The starting design was a 77-residue minibinder with three helices, set against a mostly helical patch of an antibiotic biosynthesis monooxygenase from Actinomycetota. All structures and binding effects described here were computed, and none was measured.

Target sequence: MLVVTRYVVPAEEADDFSGLAAAALEALTARPGCTAGWVGRAVDDATLWTLTTTWTNVGAYRRALSAYDVKVRAVPLMYRAVDEATAYEPIVTWSPGSGTQNHEPARSVDADAAHPGE

Starting binder sequence: SLPAKDMKIIKQFLDFADAKIGAVLKKYKGDDEMILKEGDRAFKRIERAIKKNAPPHLKERILRALDRRKRFFFPNQ

Computed backbone of the complex, before any changes:
Amino acid sequence: MLVVTRYVVPAEEADDFSGLAAAALEALTARPGCTAGWVGRAVDDATLWTLTTTWTNVGAYRRALSAYDVKVRAVPLMYRAVDEATAYEPIVTWSPGSGTQNHEPARSVDADAAHPGE
Amino acid sequence: SLPAKDMKIIKQFLDFADAKIGAVLKKYKGDDEMILKEGDRAFKRIERAIKKNAPPHLKERILRALDRRKRFFFPNQ
Repeated sequence: MLVVTRYVVPAEEADDFSGLAAAALEALTARPGCTAGWVGRAVDDATLWTLTTTWTNVGAYRRALSAYDVKVRAVPLMYRAVDEATAYEPIVTWSPGSGTQNHEPARSVDADAAHPGE
Repeated sequence: SLPAKDMKIIKQFLDFADAKIGAVLKKYKGDDEMILKEGDRAFKRIERAIKKNAPPHLKERILRALDRRKRFFFPNQ
């Protein structure tokens, strides 16, 4: 499960944004099921930033968003993101250790995390 | 893109929304059931205020931004 939020940040706000993004990342990565995360800035556009996290499944991500620390430290930053899709299920992945992997849709891997009404 | 005057108006509505949402979190810290219940009431009040007071050409954009806040606040709904 990949979550990417993108931000347009004026250069004069970069240091303040970096601090808020680091705090948001800390809150998110402390949650069960977070598998990786980083704050990035575009190589060729210093105003473009990302907050990226990966999760074992969508249920783990949704539970993280329910946590008080995340609602206080991360969610207010994430409100500021460009209005676009942010959460992506993996379809094909690669790593040096595992090679290429093809994945099933999240419903088949996240069934235990589903709640009534889904 | 929108004129600077319109962006300022949008920011005012969303700052108001964020203050009300943050107040719920602060008031009911440690009580997740009350955070969800009072959060829902706050979002409904904010939505009504936007529908009543937002300039017509900005209303849908401000409501979309509020809906995005709602999706993050209520991830299981």

At one end of the interface, binder Leu25 (first helix), Lys29 (the following loop) and Ile35 (second helix) gathered around target Tyr68. Leu25 also hydrogen-bonded to that tyrosine through its backbone and rested against target Lys71.

On the binder's third helix, Phe72 lay against target Leu65, Met78 and Tyr79, and Arg69 leaned on the same Tyr79. Binder Arg68 reached a target loop, hydrogen-bonding to the backbone of Ala81 and Val82 and forming a salt bridge with Asp83. The backbone of binder Phe73 hydrogen-bonded to target Lys71. In the binder's tail, Pro75 covered target Arg62, Leu65 and Ser66, and Asn76 hydrogen-bonded to that serine.

## Design 1: positions 21, 72 and 73

The I21L, F72G and F73A mutant was predicted to bind far less avidly than the running best, the starting design. It had no reliable pose. Glycine removed the ring that had covered target Leu65, Met78 and Tyr79 and may have loosened the helix, though the three changes could not be judged separately.

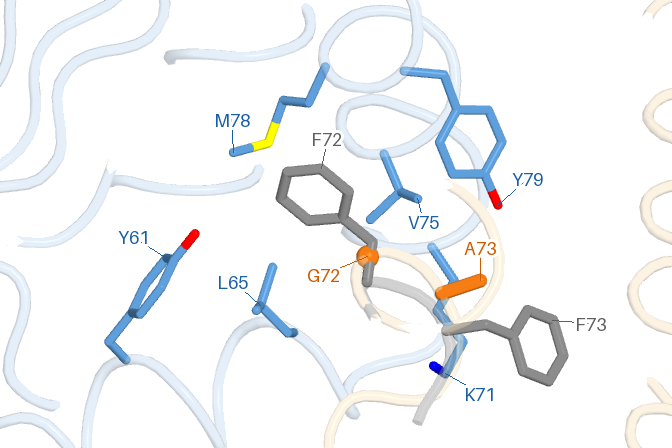
F72G and F73A overlaid on the earlier pose near target Leu65, Lys71, Met78 and Tyr79, with old side chains gray, new ones orange and target residues blue. Only one of the repeated predictions is pictured each time, with dashes for its possible hydrogen bonds; the description keeps to bonds found in a majority of the models.

## Design 2: positions 68 and 75

Under R68W and P75R, computed affinity moved sharply downward, and the binder could not be placed with confidence. Tryptophan could not reproduce the salt bridge to target Asp83, while the new arginine may have brought a repelling charge close to target Arg62.

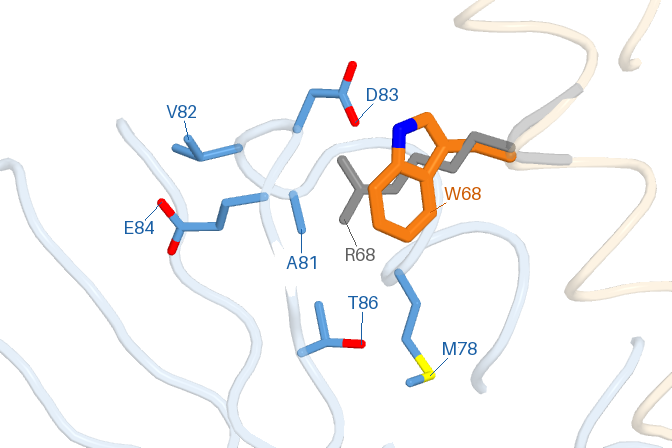
R68W overlaid on the earlier pose beside target Ala81, Val82 and Asp83.

## Design 3: positions 68 and 73

With R68K and F73M, the design ranked below the running best in predicted binding. Lysine hydrogen-bonded to the backbone of target Tyr79 and Ala81, and binder Arg71 took over the salt bridge to target Asp83. Methionine added packing against target Lys71 and Val75, but binder Phe72 left target Leu65. The new contacts apparently did not repay those lost.

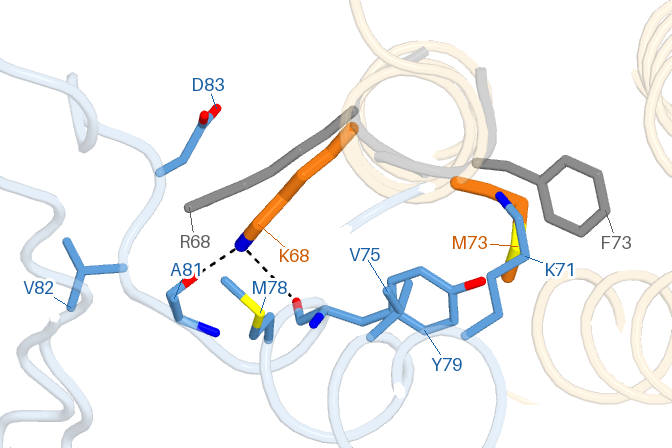
R68K and F73M with target Lys71, Val75, Tyr79, Ala81 and Asp83.

## Design 4: positions 25 and 29

Under L25F and K29R, modelled binding was much worse, and no dependable pose emerged. Both original side chains had pressed against target Tyr68. A rigid phenyl ring may have fitted poorly in leucine's place, although the arginine could also have contributed.

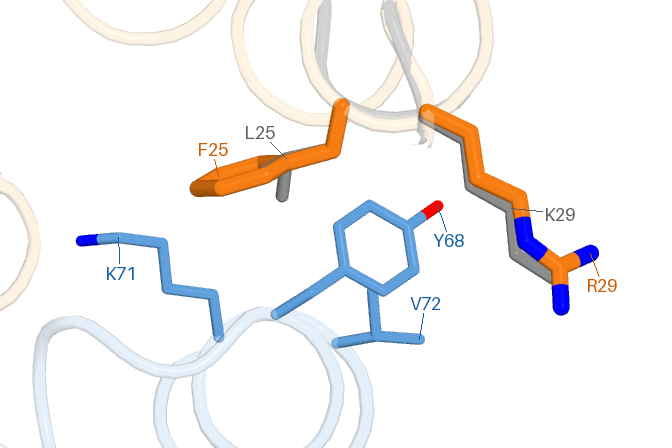
L25F and K29R overlaid on the earlier pose near target Tyr68, Lys71 and Val72.

## Design 5: positions 18 and 68

D18E and R68Q appeared to leave predicted affinity far lower. Glutamate settled against target Tyr79, which aspartate had only grazed. Glutamine hydrogen-bonded to the backbone of target Tyr79 and Ala81 but lacked the charge to pair with Asp83, a role that passed to binder Arg71. These contacts did not explain so large a drop.

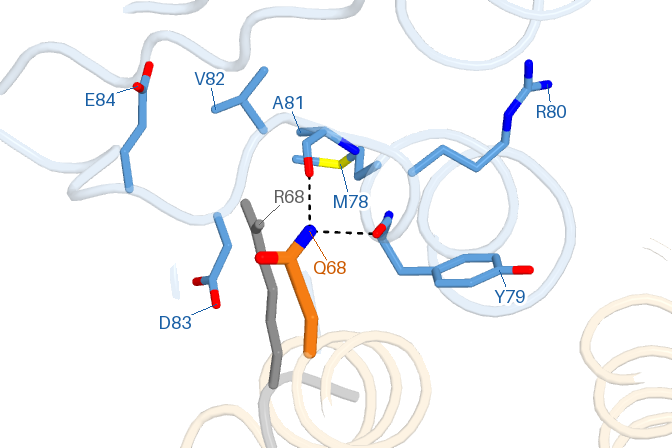
R68Q with target Tyr79, Ala81, Val82 and Asp83.

## Design 6: positions 25 and 75

The L25E and P75V mutant was expected to bind far less avidly than the running best. Its placement was uncertain. Glutamate put a charge where leucine had met the ring of target Tyr68, and valine gave up proline's rigidity beside target Leu65. Either could have been costly.

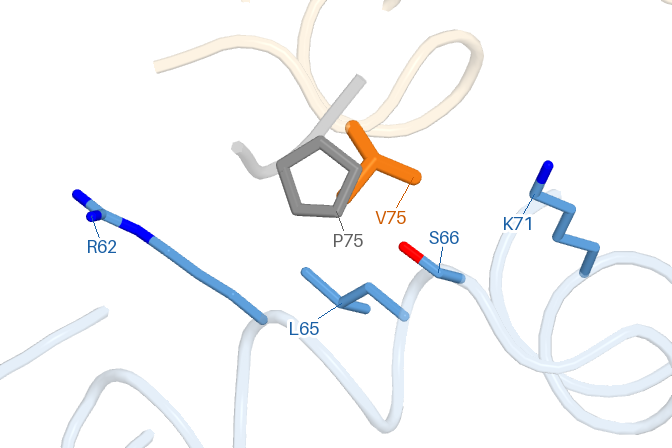
P75V with target Arg62, Leu65 and Ser66.

## Design 7: positions 21 and 25

Under I21M and L25M, predicted affinity hardly moved. Binder Met25 kept leucine's contacts and also reached target Val72, suggesting that a flexible hydrophobic chain suited the site. Binder Met21 made no lasting contact, where isoleucine had brushed target Tyr79. Binder Asp18 gained packing on that tyrosine, while binder Phe72 lost target Leu65. Neither change was kept.

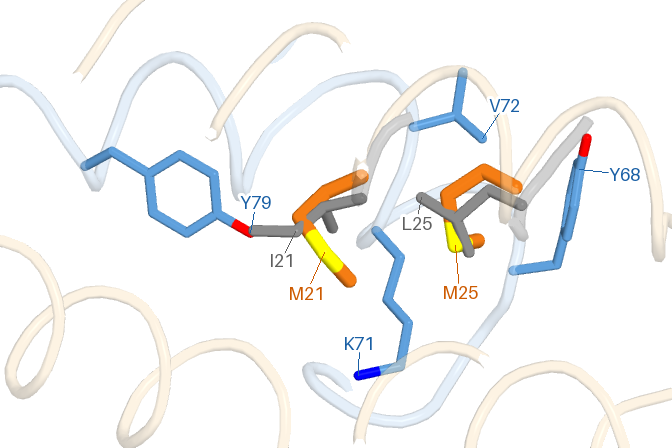
L25M and I21M with target Tyr68, Lys71, Val72 and Tyr79.

## Design 8: positions 25, 35 and 68

With L25A, I35R and R68V, the design fell far below the running best in computed binding. No credible pose was found. Both ends of the interface probably suffered: alanine and arginine replaced hydrophobic cover around target Tyr68, and valine had no polar group for the target loop at Asp83.

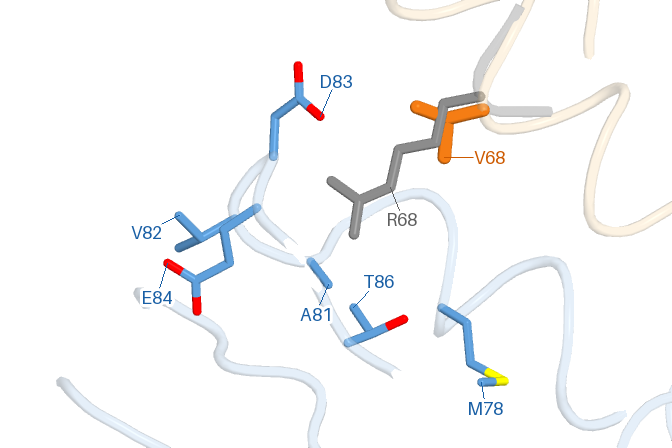
R68V overlaid on the earlier pose beside target Ala81, Val82 and Asp83.

## Design 9: positions 25, 29 and 76

Under L25D, K29M and N76D, predicted binding was far worse, leaving the pose unresolved. The first two changes altered the packing around target Tyr68, and the third altered the partner of target Ser66. Aspartate, short and costly to bury, was plausibly a poor substitute for leucine, but its effect was not isolated.

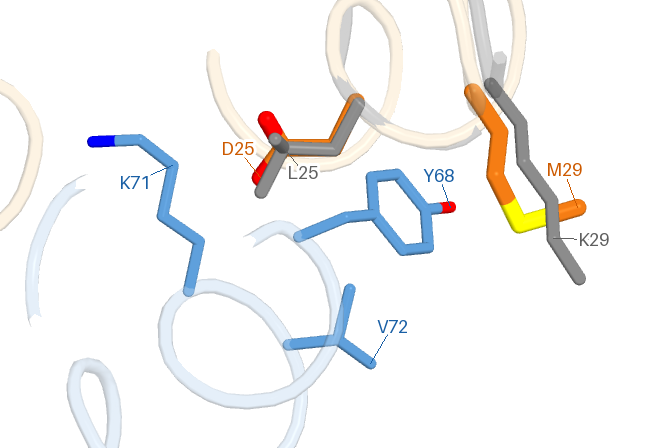
L25D and K29M overlaid on the earlier pose near target Tyr68, Lys71 and Val72.

## Design 10: positions 25 and 29

L25Y and K29H seemed to leave computed affinity much lower, with no trustworthy pose. Two rings replaced the pliable chains that had lain against target Tyr68. As in design 4, an aromatic residue at binder position 25 may have been too bulky, but position 29 again changed with it.

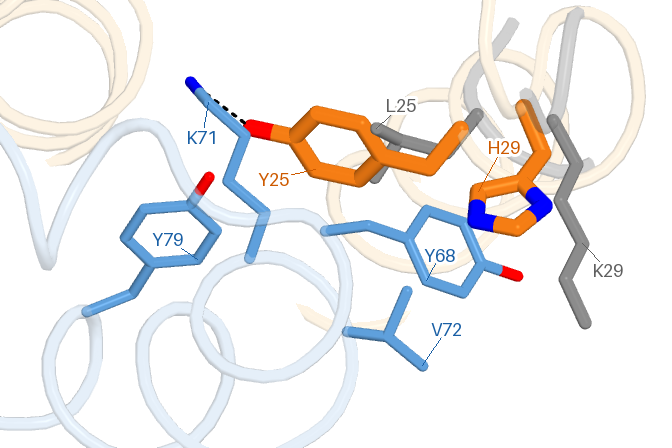
L25Y and K29H with target Tyr68, Lys71 and Val72.

## Design 11: positions 18, 29 and 72

The D18L, K29Y and F72W mutant was predicted to bind much less avidly than the running best. Leucine gained packing on target Pro76 and Tyr79, and tyrosine maintained contact with target Tyr68. Tryptophan kept target Met78 and Tyr79 but lost Leu65, while binder Arg68 shifted its hydrogen bonding from the backbone of target Ala81 and Val82 to that of Glu84. The larger ring may have displaced the third helix.

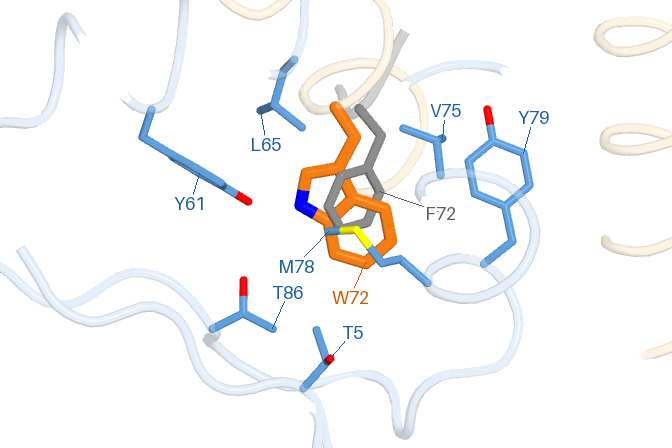
F72W with target Leu65, Val75, Met78 and Tyr79.

## Design 12: positions 68 and 69

Under R68F and R69F, modelled affinity dropped steeply, and the binder had no well-defined position. One arginine had bonded to the target loop at Ala81 to Asp83, and the other had leaned on target Tyr79. Losing both charges or accommodating two adjacent rings could have been responsible.

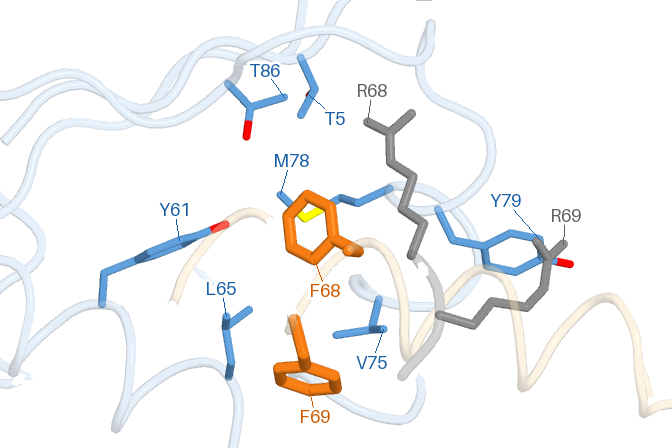
R68F and R69F with target Leu65, Val75, Met78 and Tyr79.

## Design 13: positions 9, 14 and 76

With I9N, L14Y and N76L, the design ranked above the running best in predicted binding, and all three changes were carried forward. Binder position 76 traded a hydrogen bond to target Ser66 for packing on target Arg62, whose long chain can support a leucine. Binder Tyr14 just brushed target Arg80, and position 9 still had no stable contact.

Binder Asp15 and Asp18 formed salt bridges with target Arg80, and Asp18 also met target Tyr79, while binder Arg68 lost its bridge to target Asp83. The gain could not be assigned to any one change.

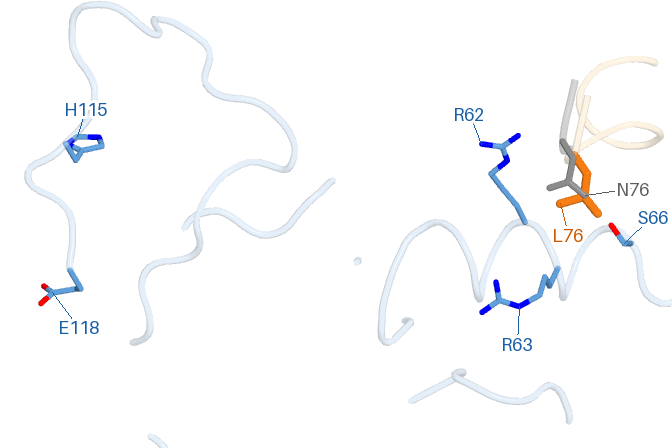
N76L with target Arg62, Arg63 and Ser66.

## Design 14: positions 14, 68 and 72

Under Y14F, R68M and F72L, computed binding was essentially unaffected, so design 13 remained the running best. Leucine still covered target Leu65, Met78 and Tyr79, though not Val75, which binder Phe72 had reached in design 13. Methionine exchanged arginine's hydrogen bonds for packing on target Tyr79. Binder Phe14 made no persistent contact, and the salt bridges to target Arg80 disappeared. Those polar contacts therefore seemed replaceable in this setting.

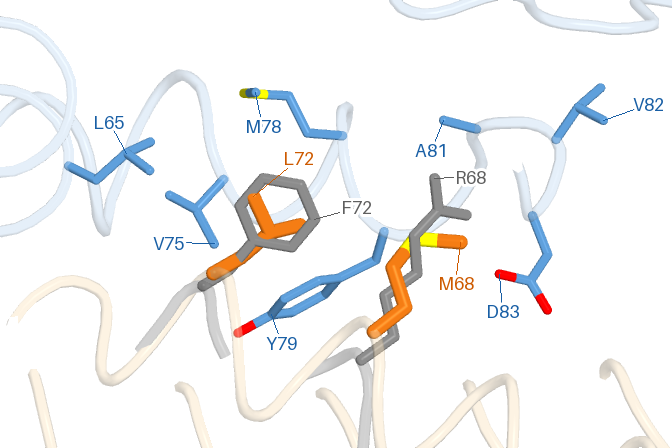
F72L and R68M with target Leu65, Met78, Tyr79 and Ala81.

## Design 15: positions 29, 72 and 76

K29I, F72V and L76Q appeared to leave predicted affinity far lower, without a convincing pose. Valine, short and branched near the backbone, probably could not span target Leu65 to Tyr79 as phenylalanine had. The other changes may have disturbed packing on target Tyr68 and Arg62.

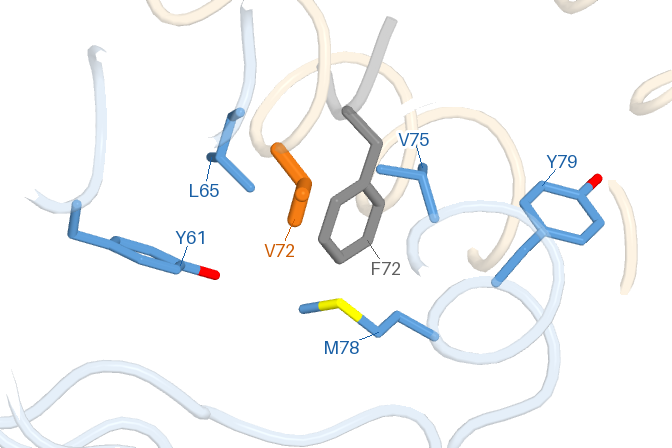
F72V with target Leu65, Val75, Met78 and Tyr79.

## Design 16: positions 26 and 75

The K26E and P75G mutant was expected to bind far less avidly than the running best. Binder position 26 only skimmed target Tyr68 before and after. Glycine kept faint contact with target Arg62 and Leu65, where proline had covered both and Ser66. The salt bridges to target Arg80 also vanished, although binder Arg68 regained its bridge to target Asp83. Lost packing and a looser tail were a plausible cause, but the charge reversal could not be excluded.

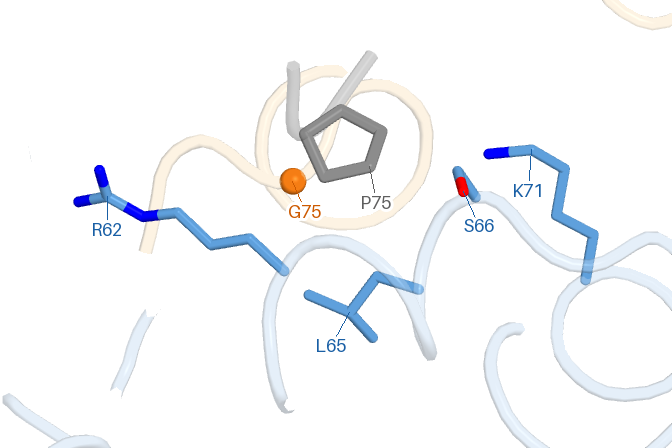
P75G with target Arg62, Leu65 and Ser66.

## Design 17: positions 62 and 69

Under I62M and R69Y, predicted affinity moved upward, and both changes entered the running best. Binder Arg69 had touched target Tyr79 while sitting near the like charge of target Arg80. Tyrosine removed that pairing, kept the packing and added target Val75.

Binder Tyr14 settled onto target Tyr79 and Arg80, and binder Asp18 hydrogen-bonded to Tyr79. Binder Asp15 lost its salt bridge, and binder Arg68 lost contacts with target Ala81 and Val82. R69Y seemed the likelier contributor, since binder position 62 made no steady contact, but it was never tested alone.

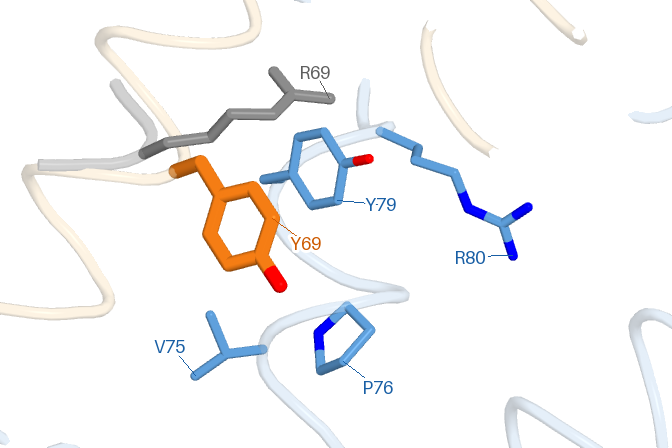
R69Y with target Val75, Pro76, Tyr79 and Arg80.

## Design 18: positions 29, 68 and 72

With K29W, R68F and F72I, the design ranked far below the running best in modelled binding and could not be reliably positioned. Phenylalanine could not make the bonds that binder Arg68 by then formed with target Asp83 and the Glu84 backbone. Isoleucine may have fitted poorly against target Met78 and Tyr79, and tryptophan may have crowded target Tyr68.

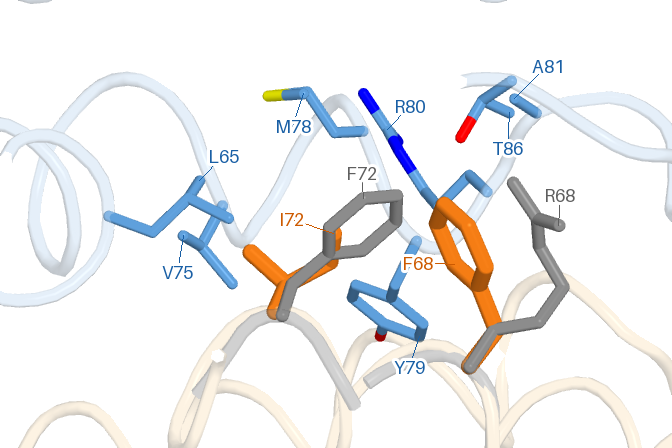
F72I and R68F overlaid on the earlier pose near target Leu65, Met78, Tyr79 and Ala81.

## The final design and the target's preferences

Design 17 was the best overall. It carried I9N, L14Y, I62M, R69Y and N76L, and was predicted to bind far better than the start, with a confidently modelled interface.

Final binder sequence: SLPAKDMKNIKQFYDFADAKIGAVLKKYKGDDEMILKEGDRAFKRIERAIKKNAPPHLKERMLRALDRYKRFFFPLQ

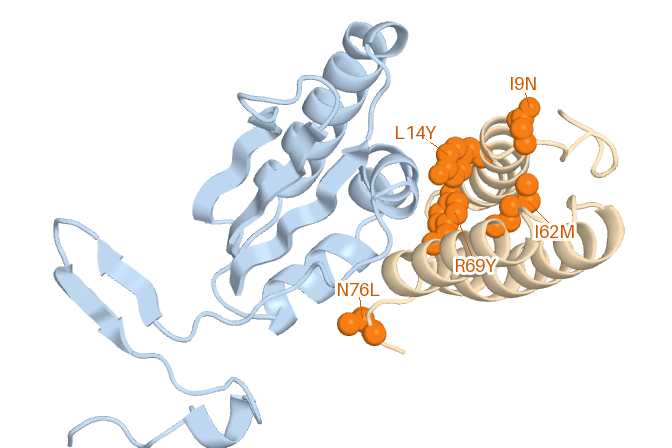
The whole final complex, with the target pale blue, the binder pale orange and side chains that differ from the start as orange spheres.

Every design combined changes, so preferences at single positions remained inferences. The predictions favored a hydrophobic center on target Leu65, Val75, Met78 and Tyr79, supplied by binder Phe72 and Tyr69. Leucine was tolerated at binder position 72, whereas designs with glycine, valine, isoleucine or tryptophan there fared badly. Binder Tyr14 and Asp18 completed the cover of target Tyr79, and keeping positive charge away from target Arg80 looked helpful.

Around target Tyr68, the predictions favored leucine or methionine at binder position 25, supported by Lys29 and Ile35. Alanine, acidic or aromatic residues at position 25 accompanied large losses, as did every replacement of Lys29. Near target Arg62, the favored binder tail kept the rigid Pro75, followed by a hydrophobic Leu76.

At target Asp83, the final design used salt bridges from binder Arg64 and Arg68. Methionine was tolerated at binder position 68 in one combination, but designs with lysine, glutamine, valine or an aromatic residue there lost ground. Overall, the predictions favored preserving binder Leu25, Phe72 and Pro75 while extending the packing around target Tyr79 and Arg62.